# Substitutions in a minibinder against GroES

The target was the bacterial co-chaperonin GroES.

Target sequence: MSKTATAPKSKSAKASIRPLGAKVIVQRDEAEDRTESGLYLPEKAKDKPRSGLVTAVGPGRLSEDTGERIAPNVKKGDKVLFTSYAGTEIKLEGVDLLIMDEDDILAVID

Starting minibinder: SEEDARLEIYLSIIRALERRMAELARNGGSAYQKRLTRKAYDVAKAIAERYLRRRRERERAQQ

Structure prediction before any mutation:
């Protein structure tokens, strides 16, 4: 008897997020140091640098001046640094991800 | 200290962004690229200033 109620097969219909505009999807590096953050205390937690891996990028910002897409400054596979308050957490297929604007990224690490 | 290490990370980022801003100015980078780089610079500077302020406060408290 399958007590775990097998989740619907997500393999065939991957629940992917396609970021729009200048949005970027980042998977944070492993477990954050959550000991001191508290729930909402901003000052120390918000200034702590975070890193993660870019898993998807949008098509780029549309230039109001030229009507062209401006390619993002990051690409899938880049390791990036950002602040702890950057982006919004989302959960996709049991994986915790961040969606953020590319302008929330401070640096690329090689 | 951990805060001093974090400050050094942000100072490194600031230096890299200053170099990039100079390159964009020199090489004619797009207005968007310049604004994006300037925003990252302003954010990193603001954070570094907060770490410096906290360090000053700790030093005063130690007297």
């Amino acid at each position: 008897m399958s007590k775990t109620a097998t989740a619907p097969k997500s393999k065939s219909a991957k629940a992917s997020i396609r970021p729009l505009g200048a949005k970027v999807i980042v998977q944070r590096d492993e477990a954050e140091d959550r000991t001191e953050s508290g729930l909402y205390l901003p000052e120390k937690a918000k200034d702590k640098p975070r890193s993660g891996l870019v898993t998807a990028v949008g098509p780029g910002r549309l230039s109001e001046d030229t009507g062209e897409r401006i390619a993002p400054n990051v690409k899938k596979g880049d390791k990036v640094l950002f602040t702890s308050y950057a982006g919004t957490e989302i959960k996709l297929e049991g994986v915790d991800l961040l969606i953020m604007d590319e302008d929330d990224i401070l640096a690329v690490i090689d | 200290s951990e805060e001093d290490a974090r400050l050094e990370i942000y100072l490194s980022i600031i230096r890299a962004l200053e170099r990039r801003m100079a390159e964009l100015a020199r090489n004619g980078g797009s207005a968007y690229q310049k604004r994006l780089t300037r925003k990252a610079y302003d954010v990193a500077k603001a954070i570094a200033e907060r770490y410096l302020r906290r360090r000053r406060e700790r030093e005063r408290a130690q007297q």

All structures and binding outcomes here come from computed predictions of the interface, and none was tested by experiment.

## I13M

Carrying I13M, the modelled complex appeared far less stable than that of the starting design, which remained the current lead. Ile13, in the binder's first helix, had rested against target Leu106, whereas the methionine candidate could not be placed reliably on GroES. A compact, branched side chain may have fitted this hydrophobic spot better than a long, flexible one.

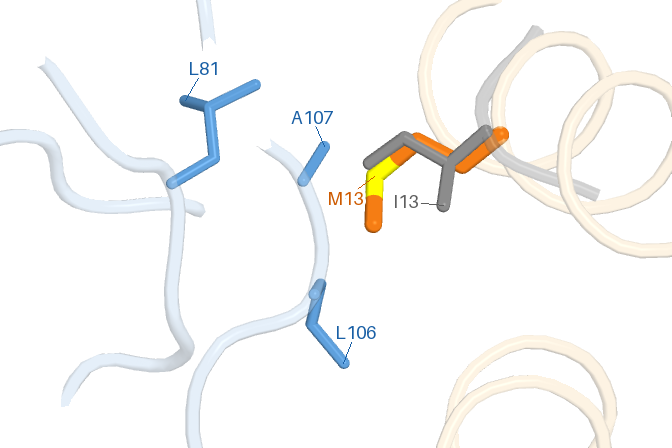
I13M overlaid on the earlier pose, with the old side chain in gray, the new one in orange, and target Leu81, Leu106 and Ala107 in blue. Only one of the repeated predictions is pictured each time, with dashes for its possible hydrogen bonds; only those that persist from model to model count as bonds in the text.

## R6W and V43M

The pair R6W and V43M counted as a loss for predicted binding. In the binder, Arg6 of helix 1 had touched target Lys48 and Pro49, while Val43 of helix 2 had met target Leu106. The candidate had no dependable binding orientation, even though it no longer carried the positive charge that had sat beside Lys48. Either bulkier side chain could have been responsible.

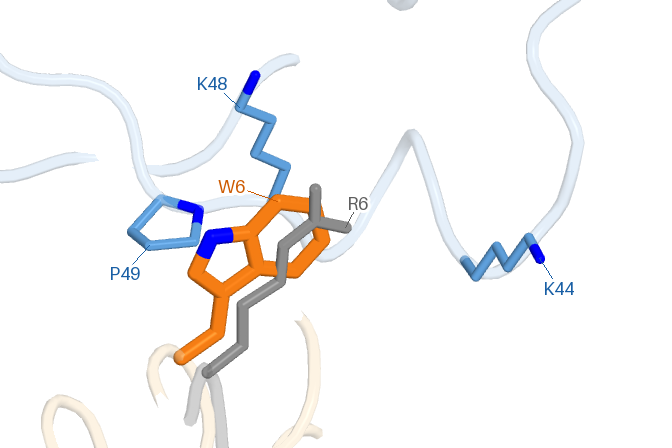
R6W beside target Lys44, Lys48 and Pro49.

## I47K

I47K, in the binder's second helix, was predicted to weaken binding greatly. Ile47 had lain against target Asp47. Lysine might seem a natural partner for that acid, but no convincing complex emerged. Burying a charge costs energy unless its partner is well positioned, which may explain why a nonpolar contact served better.

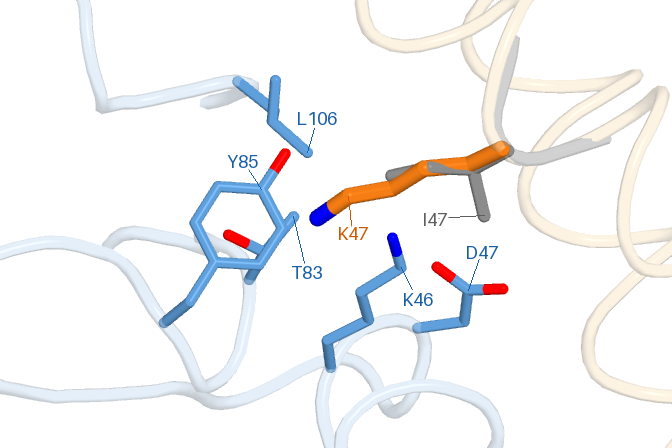
I47K superimposed on the earlier pose, near target Asp47, Thr83 and Tyr85.

## L17P and A40V

With L17P and A40V in the binder, its expected affinity fell sharply. Leu17 of helix 1 had only grazed target Leu106, and Ala40 of helix 2 had sat against the same residue. The candidate's placement was uncertain. Proline lacks the backbone hydrogen that a helix needs for bonding and was therefore the likelier cause, although this pair did not separate the effects.

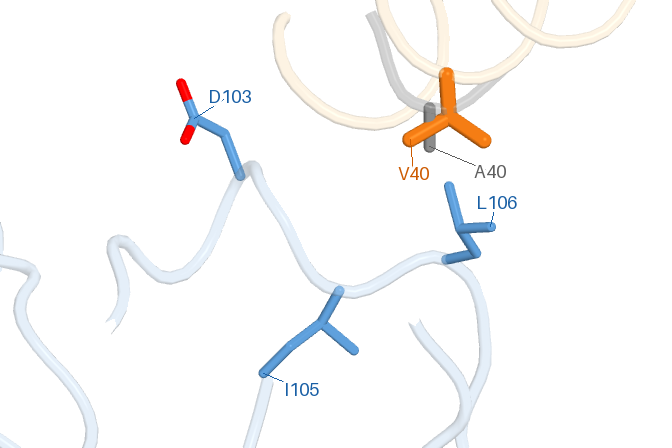
A40V overlaid on the earlier pose, with target Asp103, Ile105 and Leu106.

## R50E

When R50E was applied, predicted binding went down. Arg50 in binder helix 2 had formed a salt bridge with target Asp47. Glutamate found no lasting partner, and the binder adopted a different pose. Reversing the charge probably turned attraction to this acidic part of GroES into repulsion.

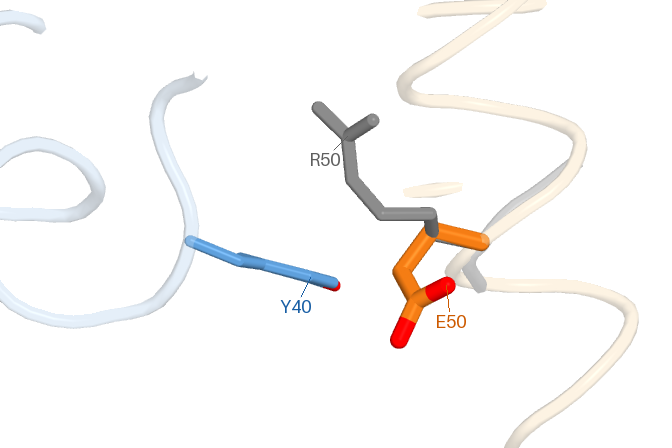
R50E near target Tyr40, with the old binder superimposed on the new pose.

## R6D and R35K

Computed against the current lead, R6D with R35K came out positive for binding, and both were carried forward. Each arginine had faced a like charge: Arg6 in helix 1 lay near target Lys48, and Arg35 in helix 2 near target Arg61. The new Asp6 kept the contact with target Pro49, while Lys35 made no persistent contact. Relief of repulsion was a plausible explanation, but neither substitution could be credited alone.

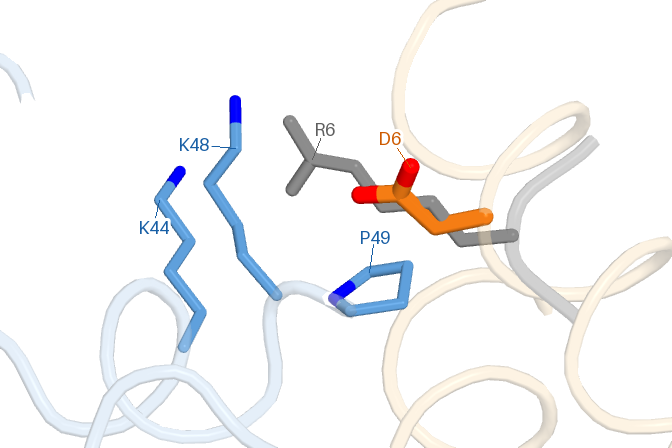
R6D with target Lys44, Lys48 and Pro49.

## I13K

With I13K, the predicted complex looked much less stable than the current lead. In that lead, Ile13 of helix 1 nestled among target Leu81, Leu106 and Ala107. The lysine candidate gave no trustworthy pose. These nonpolar side chains could offer a charged group little in exchange for its lost water, and the result agreed with I13M in suggesting a preference for isoleucine.

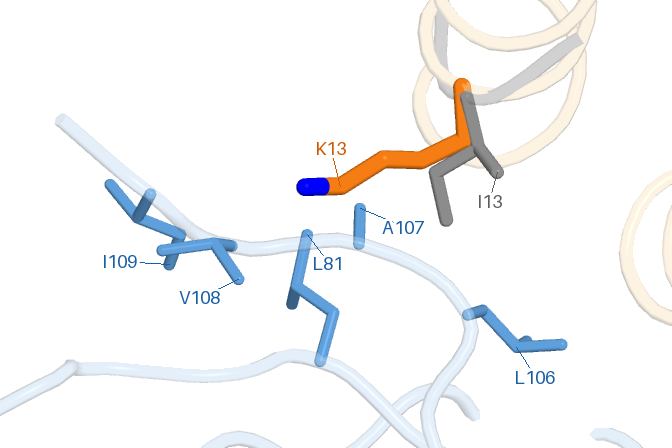
I13K laid over the earlier pose, near target Leu81, Leu106 and Ala107.

## E2K and I47L

Together, E2K and I47L rated as a heavy loss for modelled binding. Glu2, at the start of binder helix 1, had made a salt bridge with target Lys48, and Ile47 in helix 2 had contacted target Asp47. No reliable arrangement was found afterward. Lysine may have repelled Lys48, or leucine's different branching may have spoiled the fit, and the two possibilities could not be distinguished.

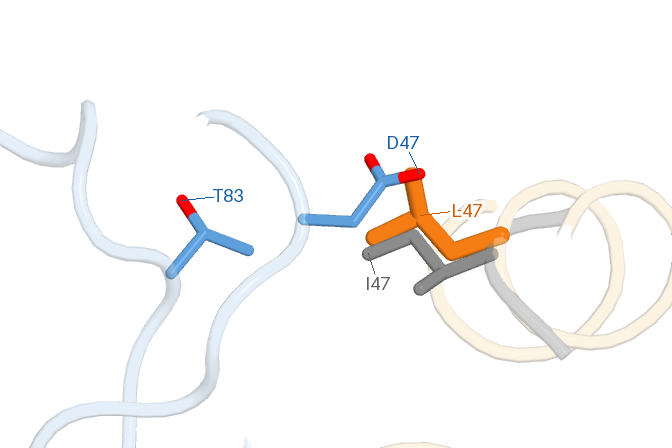
I47L overlaid on the earlier pose, beside target Asp47 and Thr83.

## D6Y and A40E

D6Y in helix 1 and A40E in helix 2 weakened predicted binding. Tyr6 touched target Lys48 as well as Pro49, which Asp6 had already reached. Glu40 still met target Leu106, but binder Ile13 lost contact with target Leu81. A larger, charged residue against leucine could have displaced the neighboring hydrophobic contact, although the tyrosine might also have contributed.

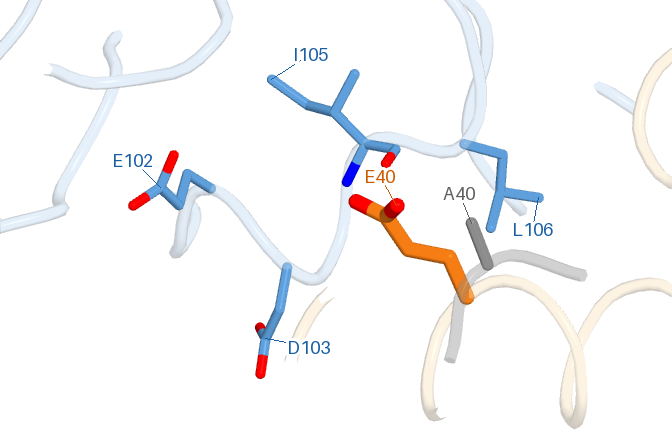
A40E among target Glu102, Asp103, Ile105 and Leu106.

## Q33N and T37S

Once the binder carried Q33N and T37S, both in helix 2, its expected affinity rose, and this candidate became the current lead. Gln33 had scarcely reached target Asn73, whereas the shorter Asn33 formed a hydrogen bond with it. Binder Arg20 also gained a hydrogen bond to that loop residue. Position 37 had no regular target contact as either threonine or serine. The contacts pointed toward a better-placed amide at position 33, but an indirect effect of Ser37 remained possible.

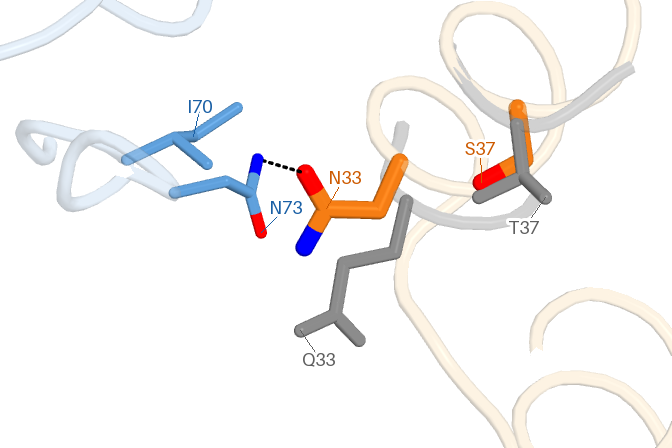
Q33N and T37S, shown with target Ile70 and Asn73.

## L17Q

When L17Q was introduced into helix 1, predicted binding went up substantially, and the substitution was kept. Leu17 had made only glancing contact with target Leu106, but Gln17 formed a hydrogen bond to its backbone. Elsewhere, binder Ile9 gained contact with target Leu81, binder Tyr32 settled against target Glu102, and binder Lys39 bonded to the backbone of target Asp103.

Even a hydrophobic strand residue has polar backbone groups, which an amide can satisfy and a leucine side chain cannot. The new bond may have helped seat both helices.

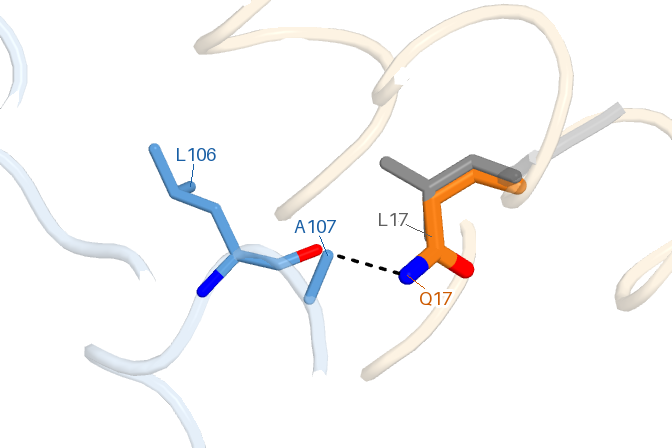
L17Q next to target Leu106 and Ala107.

## A40V

Compared with the current lead, A40V came out about flat for computed binding and was not retained. Valine in helix 2 touched target Leu106 as alanine had. Binder Ile9 lost its contacts with target Pro49 and Leu81, and binder Ile13 also parted from Leu81. The contacts did not explain why this cost so little. The tolerance added to the suspicion that proline had harmed the earlier L17P and A40V candidate, though the surrounding sequence had since changed.

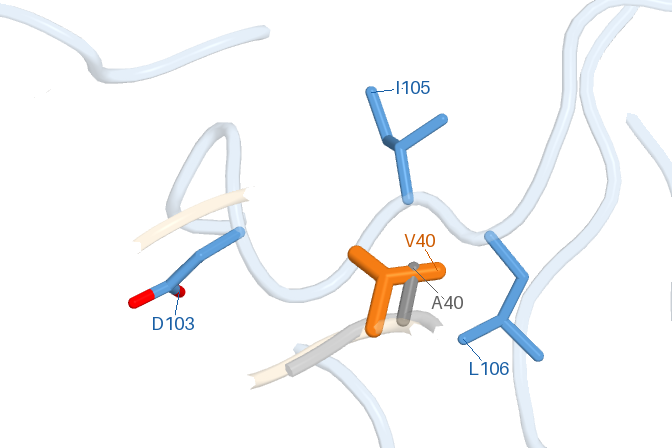
A40V beside target Asp103, Ile105 and Leu106.

## D6W and N33E

Bearing D6W and N33E, the modelled complex appeared less stable than the current lead. In helix 1, Asp6 had touched target Pro49 and, in this lead, formed a salt bridge with target Lys48. Trp6 spread across target Lys44, Asp47, Lys48 and Pro49, but the bridges to Lys48 from binder positions 2 and 6 disappeared. In helix 2, Glu33 lost the hydrogen bond to target Asn73, and the bond from binder Arg20 went too. Broader aromatic contact apparently did not make up for the combined polar losses.

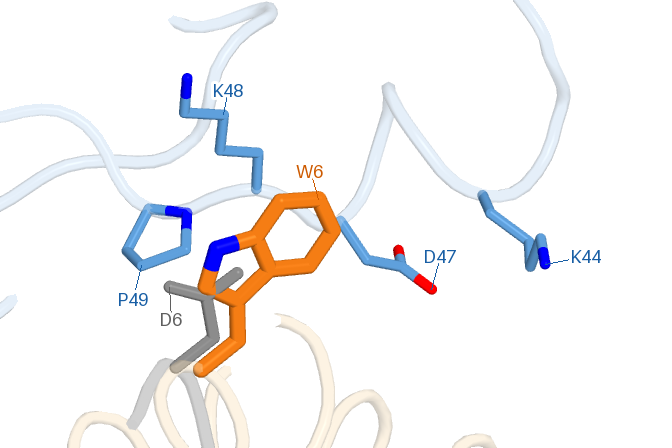
D6W with target Lys44, Asp47, Lys48 and Pro49.

## V43I

V43I amounted to a major setback for predicted binding. Like valine, isoleucine at this helix 2 position lay against target Leu106. On the other helix, however, Ile13 lost both target Leu81 and Leu106, and Ile9 lost Leu81. One extra methylene group seemed enough to wedge helix 1 away from the hydrophobic patch, illustrating how a conservative substitution can keep its own contact while disturbing others.

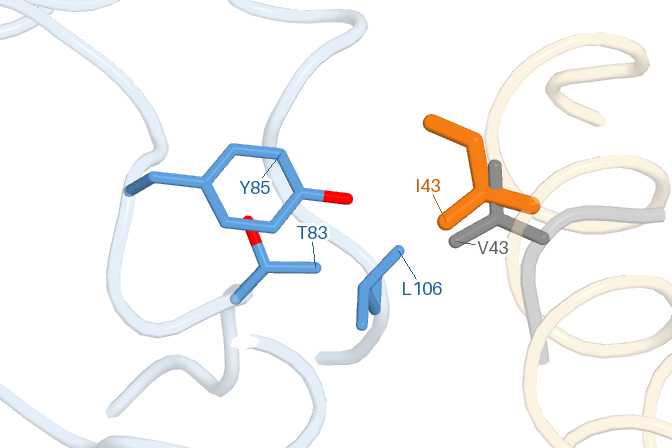
V43I near target Thr83, Tyr85 and Leu106.

## D6F and I14V

D6F and I14V, both in binder helix 1, severely weakened computed binding. Asp6 had paired with target Lys48 and touched Pro49, while Ile14 had no consistent target contact. The candidate could not be positioned with confidence. Its result resembled the other setbacks involving an aromatic residue at position 6, but Val14 could also have altered the binder's internal packing.

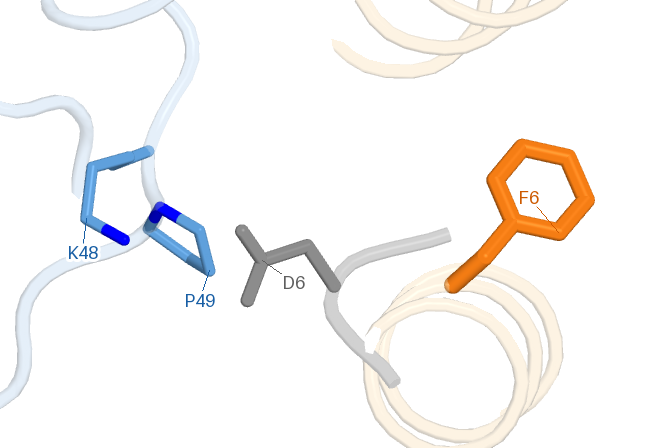
D6F superimposed on the earlier pose, beside target Lys48 and Pro49.

## E2M and D6S

With E2M and D6S in helix 1, expected affinity held roughly steady, and the current lead was unchanged. Both original acids had formed salt bridges with target Lys48. Met2 had no stable partner, and Ser6 kept only the contact with target Pro49. The bridges therefore seemed dispensable, perhaps because water competes well for exposed charges. Small size at position 6 may have mattered more than negative charge.

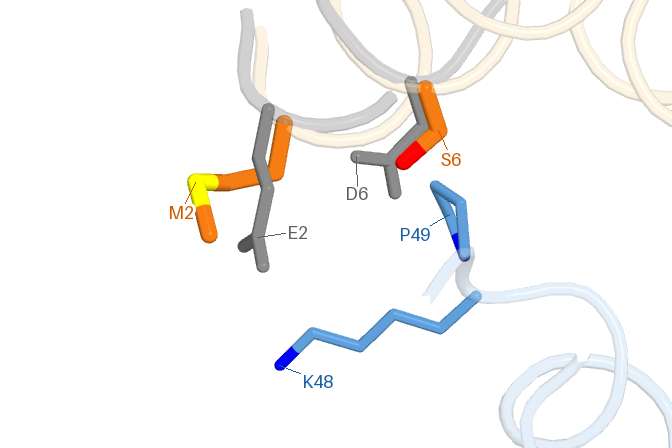
D6S and E2M, shown with target Lys48 and Pro49.

## Y10L and Y51I

When Y10L and Y51I were applied, predicted binding dropped steeply. Tyr10 in helix 1 and Tyr51 in helix 2 had each formed a hydrogen bond to the backbone of target Asp47, while leaning on target Pro49 and Asp47, respectively. The candidate yielded no credible pose. Aliphatic side chains could not supply those bonds, suggesting that at least one tyrosine was an important anchor.

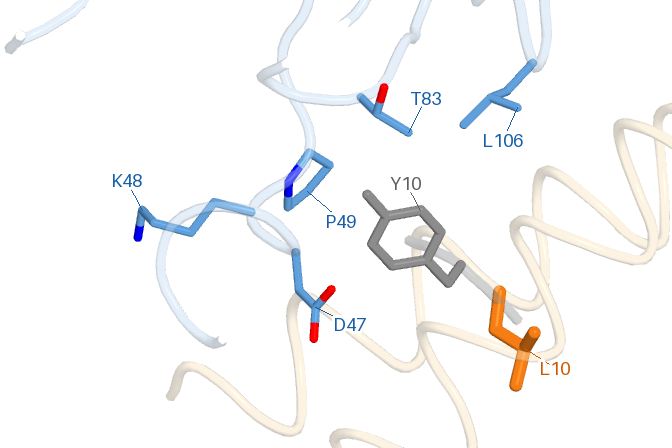
Y10L laid over the earlier pose, near target Asp47, Lys48 and Pro49.

## E2Y

Computed against the current lead, E2Y was about neutral for binding and was not adopted. At the start of helix 1, Glu2 had formed a salt bridge with target Lys48. Tyr2 instead rested against target Glu36 and formed a hydrogen bond with it. One interaction may have offset the other, or this end of the binder may have contributed little.

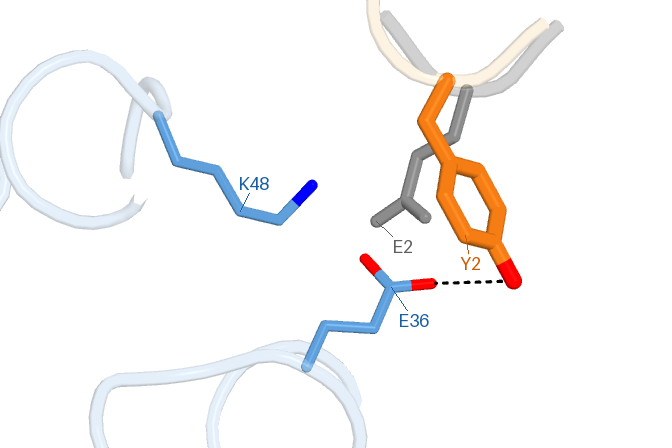
E2Y with target Glu36 and Lys48.

## The final design and what GroES favored

The best design was the candidate produced by L17Q, which also carried R6D, Q33N, R35K and T37S. Its predicted binding was far better than that of the starting design, and its interface was modelled with confidence.

Final sequence: SEEDADLEIYLSIIRAQERRMAELARNGGSAYNKKLSRKAYDVAKAIAERYLRRRRERERAQQ

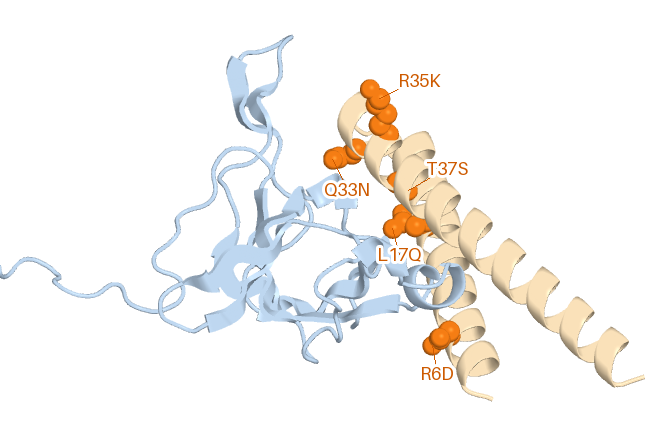
The whole final complex, with GroES in pale blue, the binder in pale orange, and side chains that differ from the start as orange spheres.

The predictions favored closely fitted nonpolar side chains over target Leu81 and Leu106, supplied by binder Ile9, Ile13, Ala40 and Val43. Isoleucine at 13 and valine at 43 fared much better than their tested replacements, while position 40 accepted alanine or valine.

Around this patch, they favored hydrogen bonds. Binder Gln17, bonded to the backbone of target Leu106, gave the clearest single gain. Binder Asn33 and Arg20 engaged target Asn73, and binder Tyr10 and Tyr51 held the backbone of target Asp47, with binder Ile47 alongside. Positive side chains complemented the target's acids: binder Arg50 paired with Glu43 and Asp47, Arg54 with Asp47, and Lys39 with Asp103 and Asp104, although only Arg50 was tested. Binder Tyr32 and Leu36, also untested, covered the area around target Glu102. Near target Lys48, a small polar or acidic residue suited position 6, and position 2 tolerated several side chains.

The predictions argued against lysine at binder positions 13 or 47, methionine at 13, extra bulk at 43 and an acid at 50. With less certainty, because the evidence came from paired substitutions, they also disfavored proline at 17, aromatic residues at 6, glutamate at 33 or 40, positive charges facing target Lys48 or Arg61, and replacing the tyrosines at 10 and 51.